Editing a minibinder against a Bacteroidales DUF3836 protein

The target is a DUF3836 domain-containing protein from Bacteroidales.

Target sequence: MKRSVLKSGLAAAMATVMMSCTTAAHAQTTGNTKYIYCQDDTNTTVYTLNEDGKTLTRKVKYEYKRNETGQVIEKKAYRWDACREIWKPAYLLTVTPGISETKLSYTEWNAKKSAFNDNKQETIYREDCNTNLLADTQNKK

Starting binder sequence: EIRIPFRLLPDGRLRVTVETDSSTQTQDHPPSDRLTAVLVSAFDGDREILFVVFFRRLPDGRVEVSVYRL

The predicted pose of the binder on its target:
Amino acid sequence: MKRSVLKSGLAAAMATVMMSCTTAAHAQTTGNTKYIYCQDDTNTTVYTLNEDGKTLTRKVKYEYKRNETGQVIEKKAYRWDACREIWKPAYLLTVTPGISETKLSYTEWNAKKSAFNDNKQETIYREDCNTNLLADTQNKK
Amino acid sequence: EIRIPFRLLPDGRLRVTVETDSSTQTQDHPPSDRLTAVLVSAFDGDREILFVVFFRRLPDGRVEVSVYRL
Repeated sequence: MKRSVLKSGLAAAMATVMMSCTTAAHAQTTGNTKYIYCQDDTNTTVYTLNEDGKTLTRKVKYEYKRNETGQVIEKKAYRWDACREIWKPAYLLTVTPGISETKLSYTEWNAKKSAFNDNKQETIYREDCNTNLLADTQNKK
Repeated sequence: EIRIPFRLLPDGRLRVTVETDSSTQTQDHPPSDRLTAVLVSAFDGDREILFVVFFRRLPDGRVEVSVYRL
């Protein structure tokens, strides 16, 4: 990671950093919040660009786990709690690869229990079928 | 509006680009002849929208890609 001054180098080329931080701003005039993504091997941290155009505020962080073949099997999301200055868990996505199908499971963090909820949203994808996937993307019925 | 264009790089990697009005992010993934899932998040304003991108390299060298919004 290069620790040189990024401010002057980022404005023209998106980012001077190859893997540490990816910056993109398509239009300053939209009035929308601008987001900056900083990625490493296992984490992505997302910041908002403050109105001063110079400082960043933490927004979300994603942690990824991979199996032995390098496939992503888990994504855990955190939201920044600015008052407590901590990353609070938000949701968990789990990928179960199979021979002819892949299962995605989604659950949200329960702050009262300090655990992810037991009720999960599950969707099964079968890519080699002519089957319409609309039926396979539903929550538990 | 969120766009997720794909590009097959000369070395065989799949480049997935996620474009919004407020950001662009890029992920490069190694070639795989097994169906592979890529988990993507993007923001529409303050709203996070989740996608899964499935891809697989076919025997003829093409890459099959599917995108689903979660």

All structures and outcomes here come from a prediction model, not from measurement, and real binding may differ.

The first round tries Ser22Gln in a binder loop, where serine makes a backbone-to-backbone hydrogen bond with target Tyr35. With this edit, the starting design is predicted to be far outperformed as a binder. Gln22 keeps that bond, lies against target Thr33 and Tyr35, and hydrogen-bonds to the Thr33 backbone. The pose shifts, and the backbone of binder Asp21 bonds to target Lys34. Glutamine probably reaches surface that serine is too short to use. The edited design becomes the incumbent.

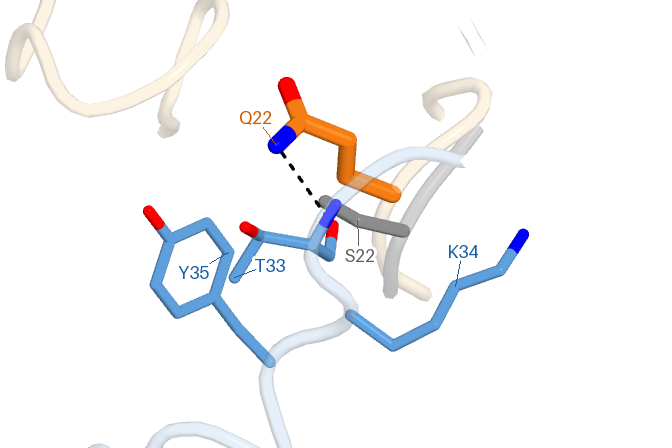
Ser22Gln beside target Thr33, Lys34 and Tyr35, with the old side chain in gray (overlaid on the new pose), the new one in orange and target residues in blue. Dashes in these pictures mark polar contacts in a single prediction; the text follows the consensus of the predictions, so the two can differ.

Next comes Glu64Arg, at a binder strand position with no stable target contact. The change is predicted to help binding. Arg64 forms a salt bridge with target Glu127 and rests against Thr131 and Asn132, while binder Arg56 also meets Glu127 in the shifted pose. A positive side chain likely suits this acidic loop better than a negative one. The incumbent now carries Ser22Gln/Glu64Arg.

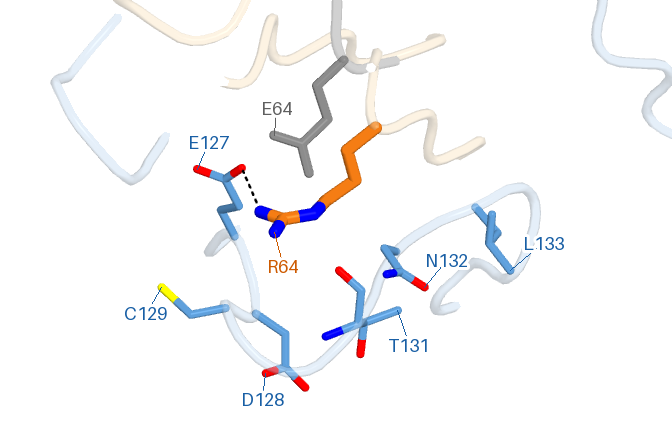
Glu64Arg and the target loop that includes Glu127, Asp128, Thr131 and Asn132.

Thr24Trp replaces a binder strand residue that only grazes target Tyr37. The model says it greatly weakens the interface. Tryptophan also just grazes Tyr37, and the pose moves. Its bulk buys no new contact, but the contacts do not explain so large a loss. Thr24 stays.

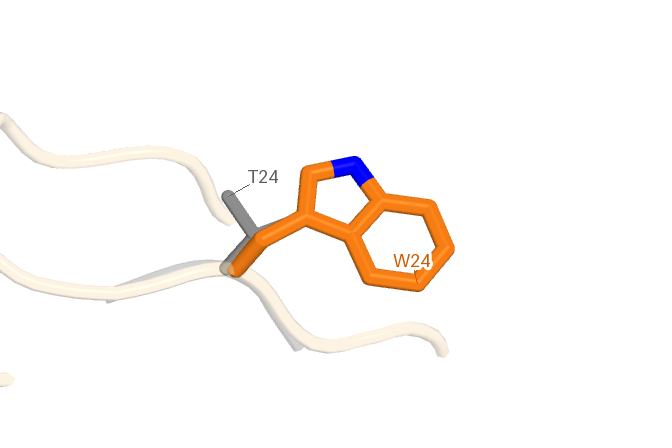
Thr24Trp, with no target residue near enough to draw.

Pro30Arg alters a binder loop where proline sits against target Gly70. If it goes ahead, the incumbent is expected to remain the better binder. Arg30 finds no lasting partner and the pose shifts. Binder Arg56 loses its packing with target Glu127, and binder Val65 trades its backbone bond with target Leu133 for one with Asn132. Proline's rigid ring may help shape this loop, and it is retained.

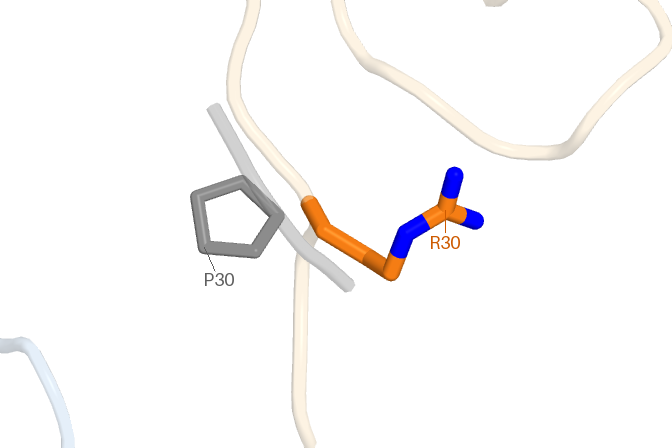
Pro30Arg overlaid in the new pose, with no target residue within drawing range.

Tyr68Phe removes the hydroxyl from a binder strand residue that has no steady target contact in the incumbent. The change hurts predicted binding. Phe68 does settle against target Tyr125, and binder Asp46 gains a salt bridge with target Lys59. However, the shifted binder loses the contact of its Pro30 with target Gly70 and the bond of its Val65 with target Leu133. Local gains may be outweighed by rearrangement elsewhere, and the edit is dropped.

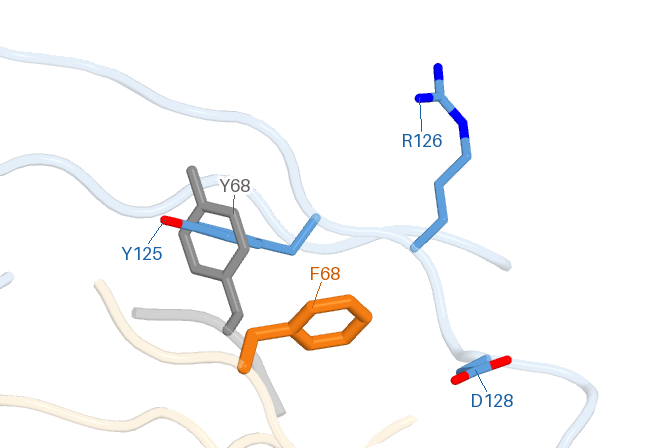
Tyr68Phe overlaid in the new pose, near target Tyr125, Arg126 and Asp128.

The following round tests Pro5Leu, in a binder loop where proline leans on target Met14. The modelled interface becomes much weaker. Leu5 does not hold the methionine, and binder Val65 loses its bond to target Leu133, although binder Leu35 gains backbone bonds with target Gly98, Ile99 and Thr102. Since leucine is also hydrophobic, proline's shape or backbone restraint is probably what counts. Pro5 is kept.

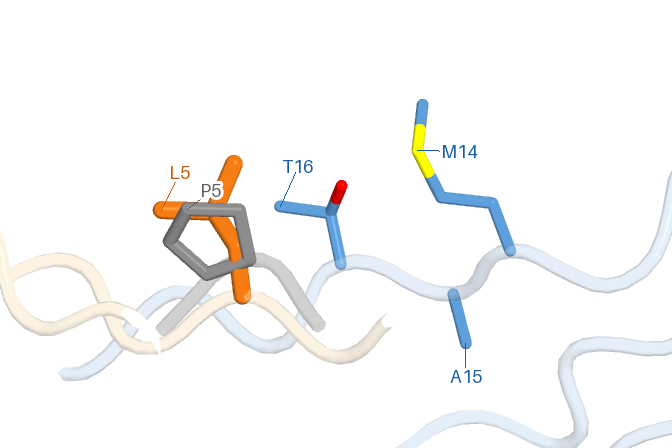
Pro5Leu alongside target Met14, Ala15 and Thr16.

Gln22Asn shortens the binder side chain that lies against target Asn32, Thr33 and Tyr35. The incumbent is predicted to bind better than this variant. Asn22 preserves the hydrogen bonds to Thr33 and Tyr35 but no longer packs against Tyr35. As the pose shifts, binder Asp21 and Ser41 lose their backbone bonds to target Lys34 and Tyr37, respectively. Taken with the serine result, this suggests that glutamine's length matters as well as its amide. Gln22 stays.

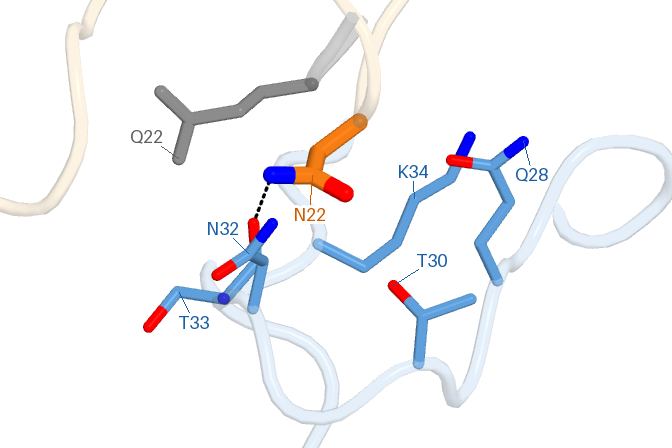
Gln22Asn overlaid in the new pose, with target residues including Asn32, Thr33 and Lys34.

Phe54Val trims a binder strand residue that touches target Thr102 and Tyr125. The change is roughly neutral for predicted binding. Val54 gives up Thr102 but keeps Tyr125, and binder Leu35 and Arg62 find new partners in target Gly98 and Ala135. A smaller hydrophobic side chain appears sufficient here, but without a clear gain the incumbent stands.

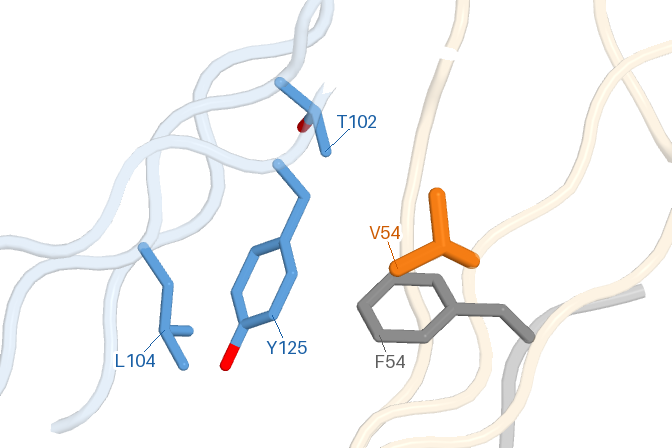
Phe54Val facing target Thr102, Leu104 and Tyr125.

Glu1Tyr changes the binder's first residue, which rests on target Met18. According to the model, it weakens the interface. Tyr1 makes no stable contact, and a new hydrogen bond from binder Ser32 to target Gln71 evidently does not compensate. The aromatic ring may fit poorly beside the methionine, so Glu1 remains.

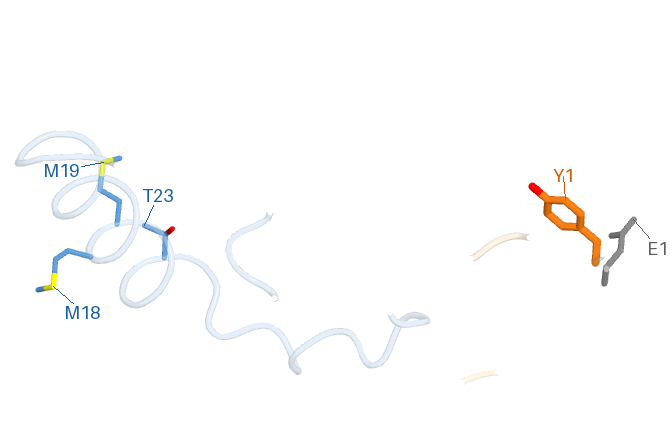
Glu1Tyr near target Met18, Met19 and Thr23.

Ser41His falls on a binder strand, where serine hydrogen-bonds to target Tyr62, Lys75 and Tyr91 and, through its backbone, to Tyr37. Should it go ahead, the incumbent is expected to be by far the better binder. His41 bonds to Tyr37 and presses against Tyr37 and Tyr62, but the hydrogen bonds to Tyr62, Lys75 and Tyr91 vanish and the pose moves. A small hydroxyl likely fits among these polar groups in a way that an imidazole ring cannot. The edit is discarded.

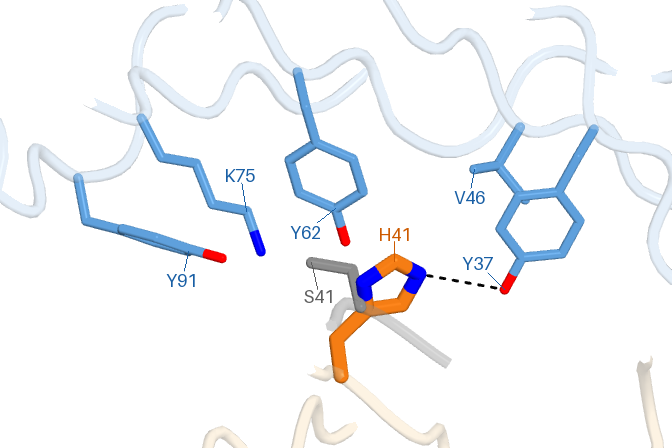
Ser41His among target Tyr37, Val46, Tyr62, Lys75 and Tyr91.

Arg69Gln removes a charge from the binder's last strand, where arginine only brushes target Met19. The computed effect on binding is about neutral. Gln69 has no steady partner; binder Phe6 picks up target Val17, while binder Val65 loses its bond to target Leu133. The arginine seems to contribute little to the interface, and the incumbent is unchanged.

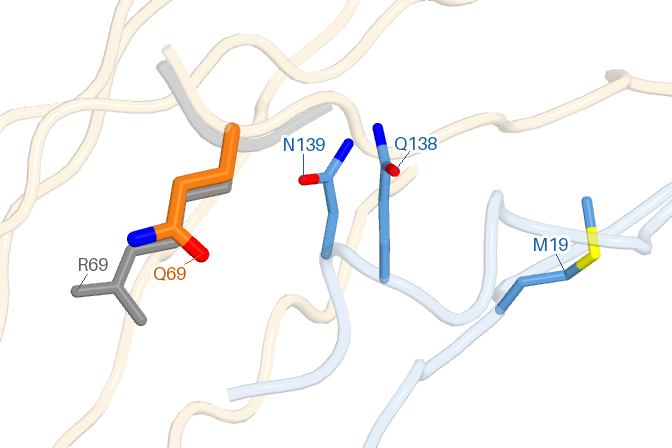
Arg69Gln with target Met19, Gln138 and Asn139.

Ile2Ala shrinks a binder loop residue in faint contact with target Val17, Met18 and Met19. The model predicts a weaker interface. Ala2 loses those contacts and the pose shifts, separating binder Leu70 from target Leu93 and binder Val65 from target Leu133, though other contacts form. Even light hydrophobic contact may help position the binder's N-terminus. Ile2 is retained.

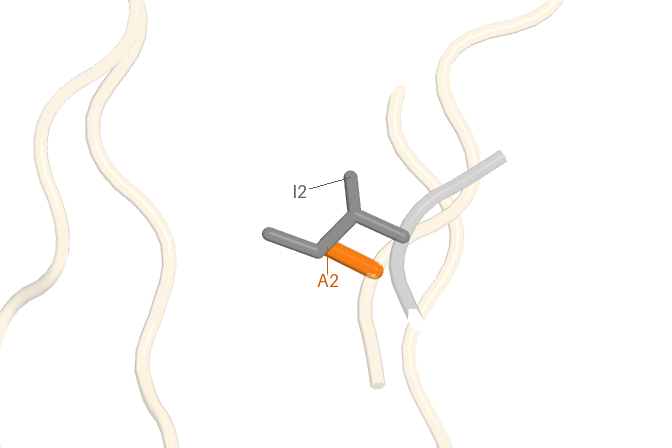
Ile2Ala overlaid in the new pose, with no target residue close enough to show.

Pro30Met returns to the binder proline beside target Gly70. The incumbent is again predicted to be the better binder. Met30 holds no target residue. In the altered pose, binder Phe6 and Leu8 reach target Leu134, but binder Asp21 and Gln22 lose their links to target Lys34 and Thr33. A charged and a hydrophobic replacement both fare worse, which points to proline's geometry as the useful feature. Pro30 stays.

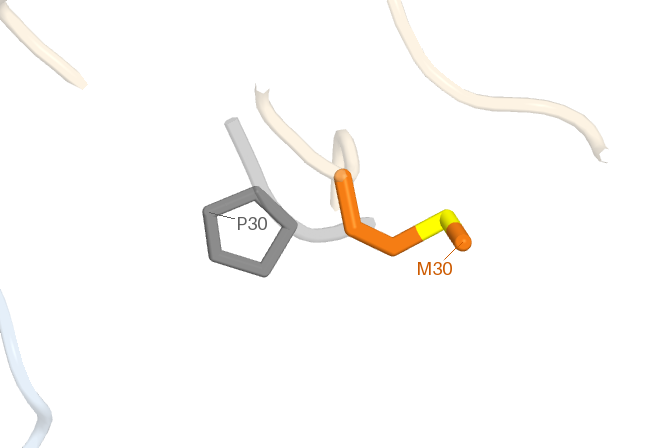
Pro30Met overlaid in the new pose, with no target residue near enough to appear.

Glu1Ile revisits the binder residue lying against target Met18. The change is predicted to be about neutral for binding. Ile1 keeps the contact that tyrosine lost, suggesting that touching Met18 matters more than charge. Binder Val65 again loses its bond to target Leu133, so that loss alone need not be costly. The incumbent keeps Glu1.

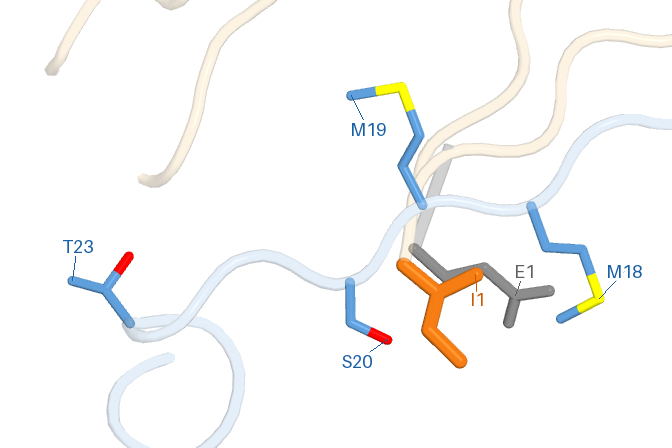
Glu1Ile next to target Met18, Met19, Ser20 and Thr23.

Ser66Glu adds a negative charge at a binder strand position without a lasting target contact. The modelled interface weakens. Glu66 merely skims target Ala11, and the shifted pose breaks both the salt bridge from binder Arg64 to target Glu127 and the bond from binder Val65 to target Leu133. An acid may be unwelcome in this acidic neighborhood, as glutamate seemed to be at binder position 64. The edit is set aside.

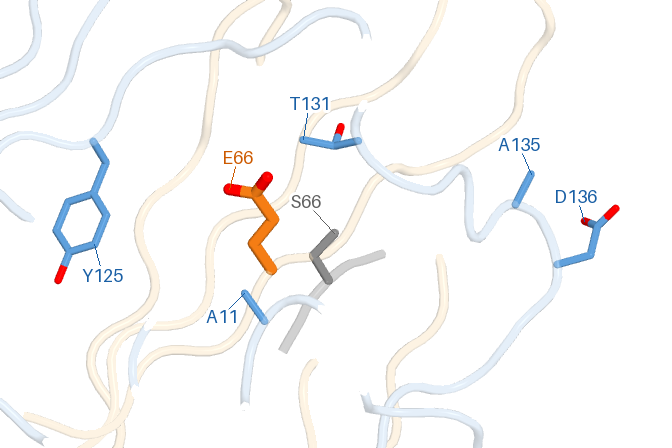
Ser66Glu with target Ala11, Tyr125, Thr131, Ala135 and Asp136.

Ser23Met enlarges a binder strand residue nestled against target Tyr35 and Tyr37. If it is made, the incumbent is expected to be much the better binder. Met23 touches only Tyr37. The pose shifts, binder Gln22 loses its packing with target Thr33 and its backbone bond with Tyr35, and binder Asp21 lets go of target Lys34. The longer side chain probably pushes this segment away from the target strand. Ser23 remains.

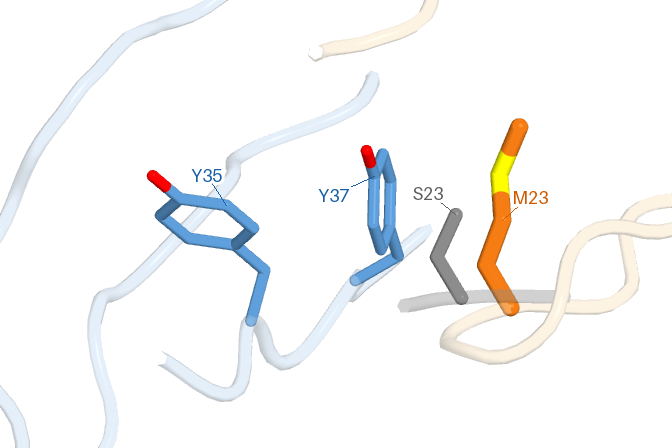
Ser23Met beside target Tyr35 and Tyr37.

The best design overall is Ser22Gln/Glu64Arg, which has a confidently modelled interface and is predicted to bind far better than the starting design.

Final binder sequence: EIRIPFRLLPDGRLRVTVETDQSTQTQDHPPSDRLTAVLVSAFDGDREILFVVFFRRLPDGRVRVSVYRL

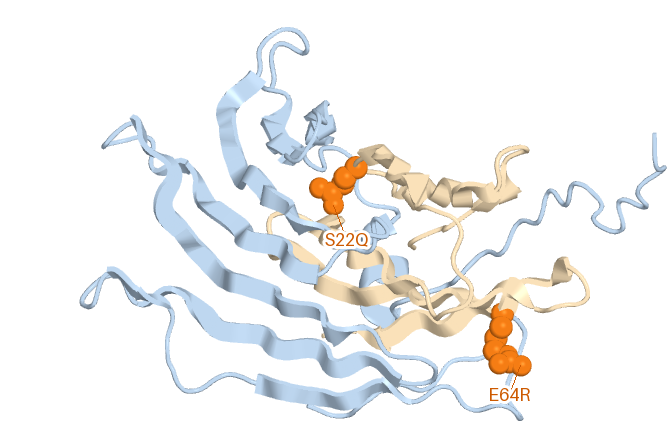
The whole final complex, with the target in pale blue, the binder in pale orange and the side chains of Gln22 and Arg64 as orange spheres.

The predictions favor a binder that fits closely along the target's tyrosine-rich strands. Binder position 22 prefers glutamine, long enough to bond to target Thr33 while lying against Tyr35. Position 23 does best with a small serine against target Tyr35 and Tyr37, and position 41 with a serine that bonds to target Tyr62, Lys75 and Tyr91. At position 64, arginine supplies a positive partner for target Glu127. The binder's prolines at 5 and 30, isoleucine at 2 and tyrosine at 68 are worth keeping.

Binder Leu39, Phe43, Leu50, Val52 and Leu70 provide hydrophobic contacts, and Glu48 bonds to target Tyr62 and Tyr91, but none was edited, so their preferences are untested. The model tolerates valine at binder position 54, glutamine at 69 and isoleucine at 1. It disfavors bulky replacements at 23, 24 and 41, tyrosine at 1, a shorter side chain at 22, and glutamate at 64 or 66.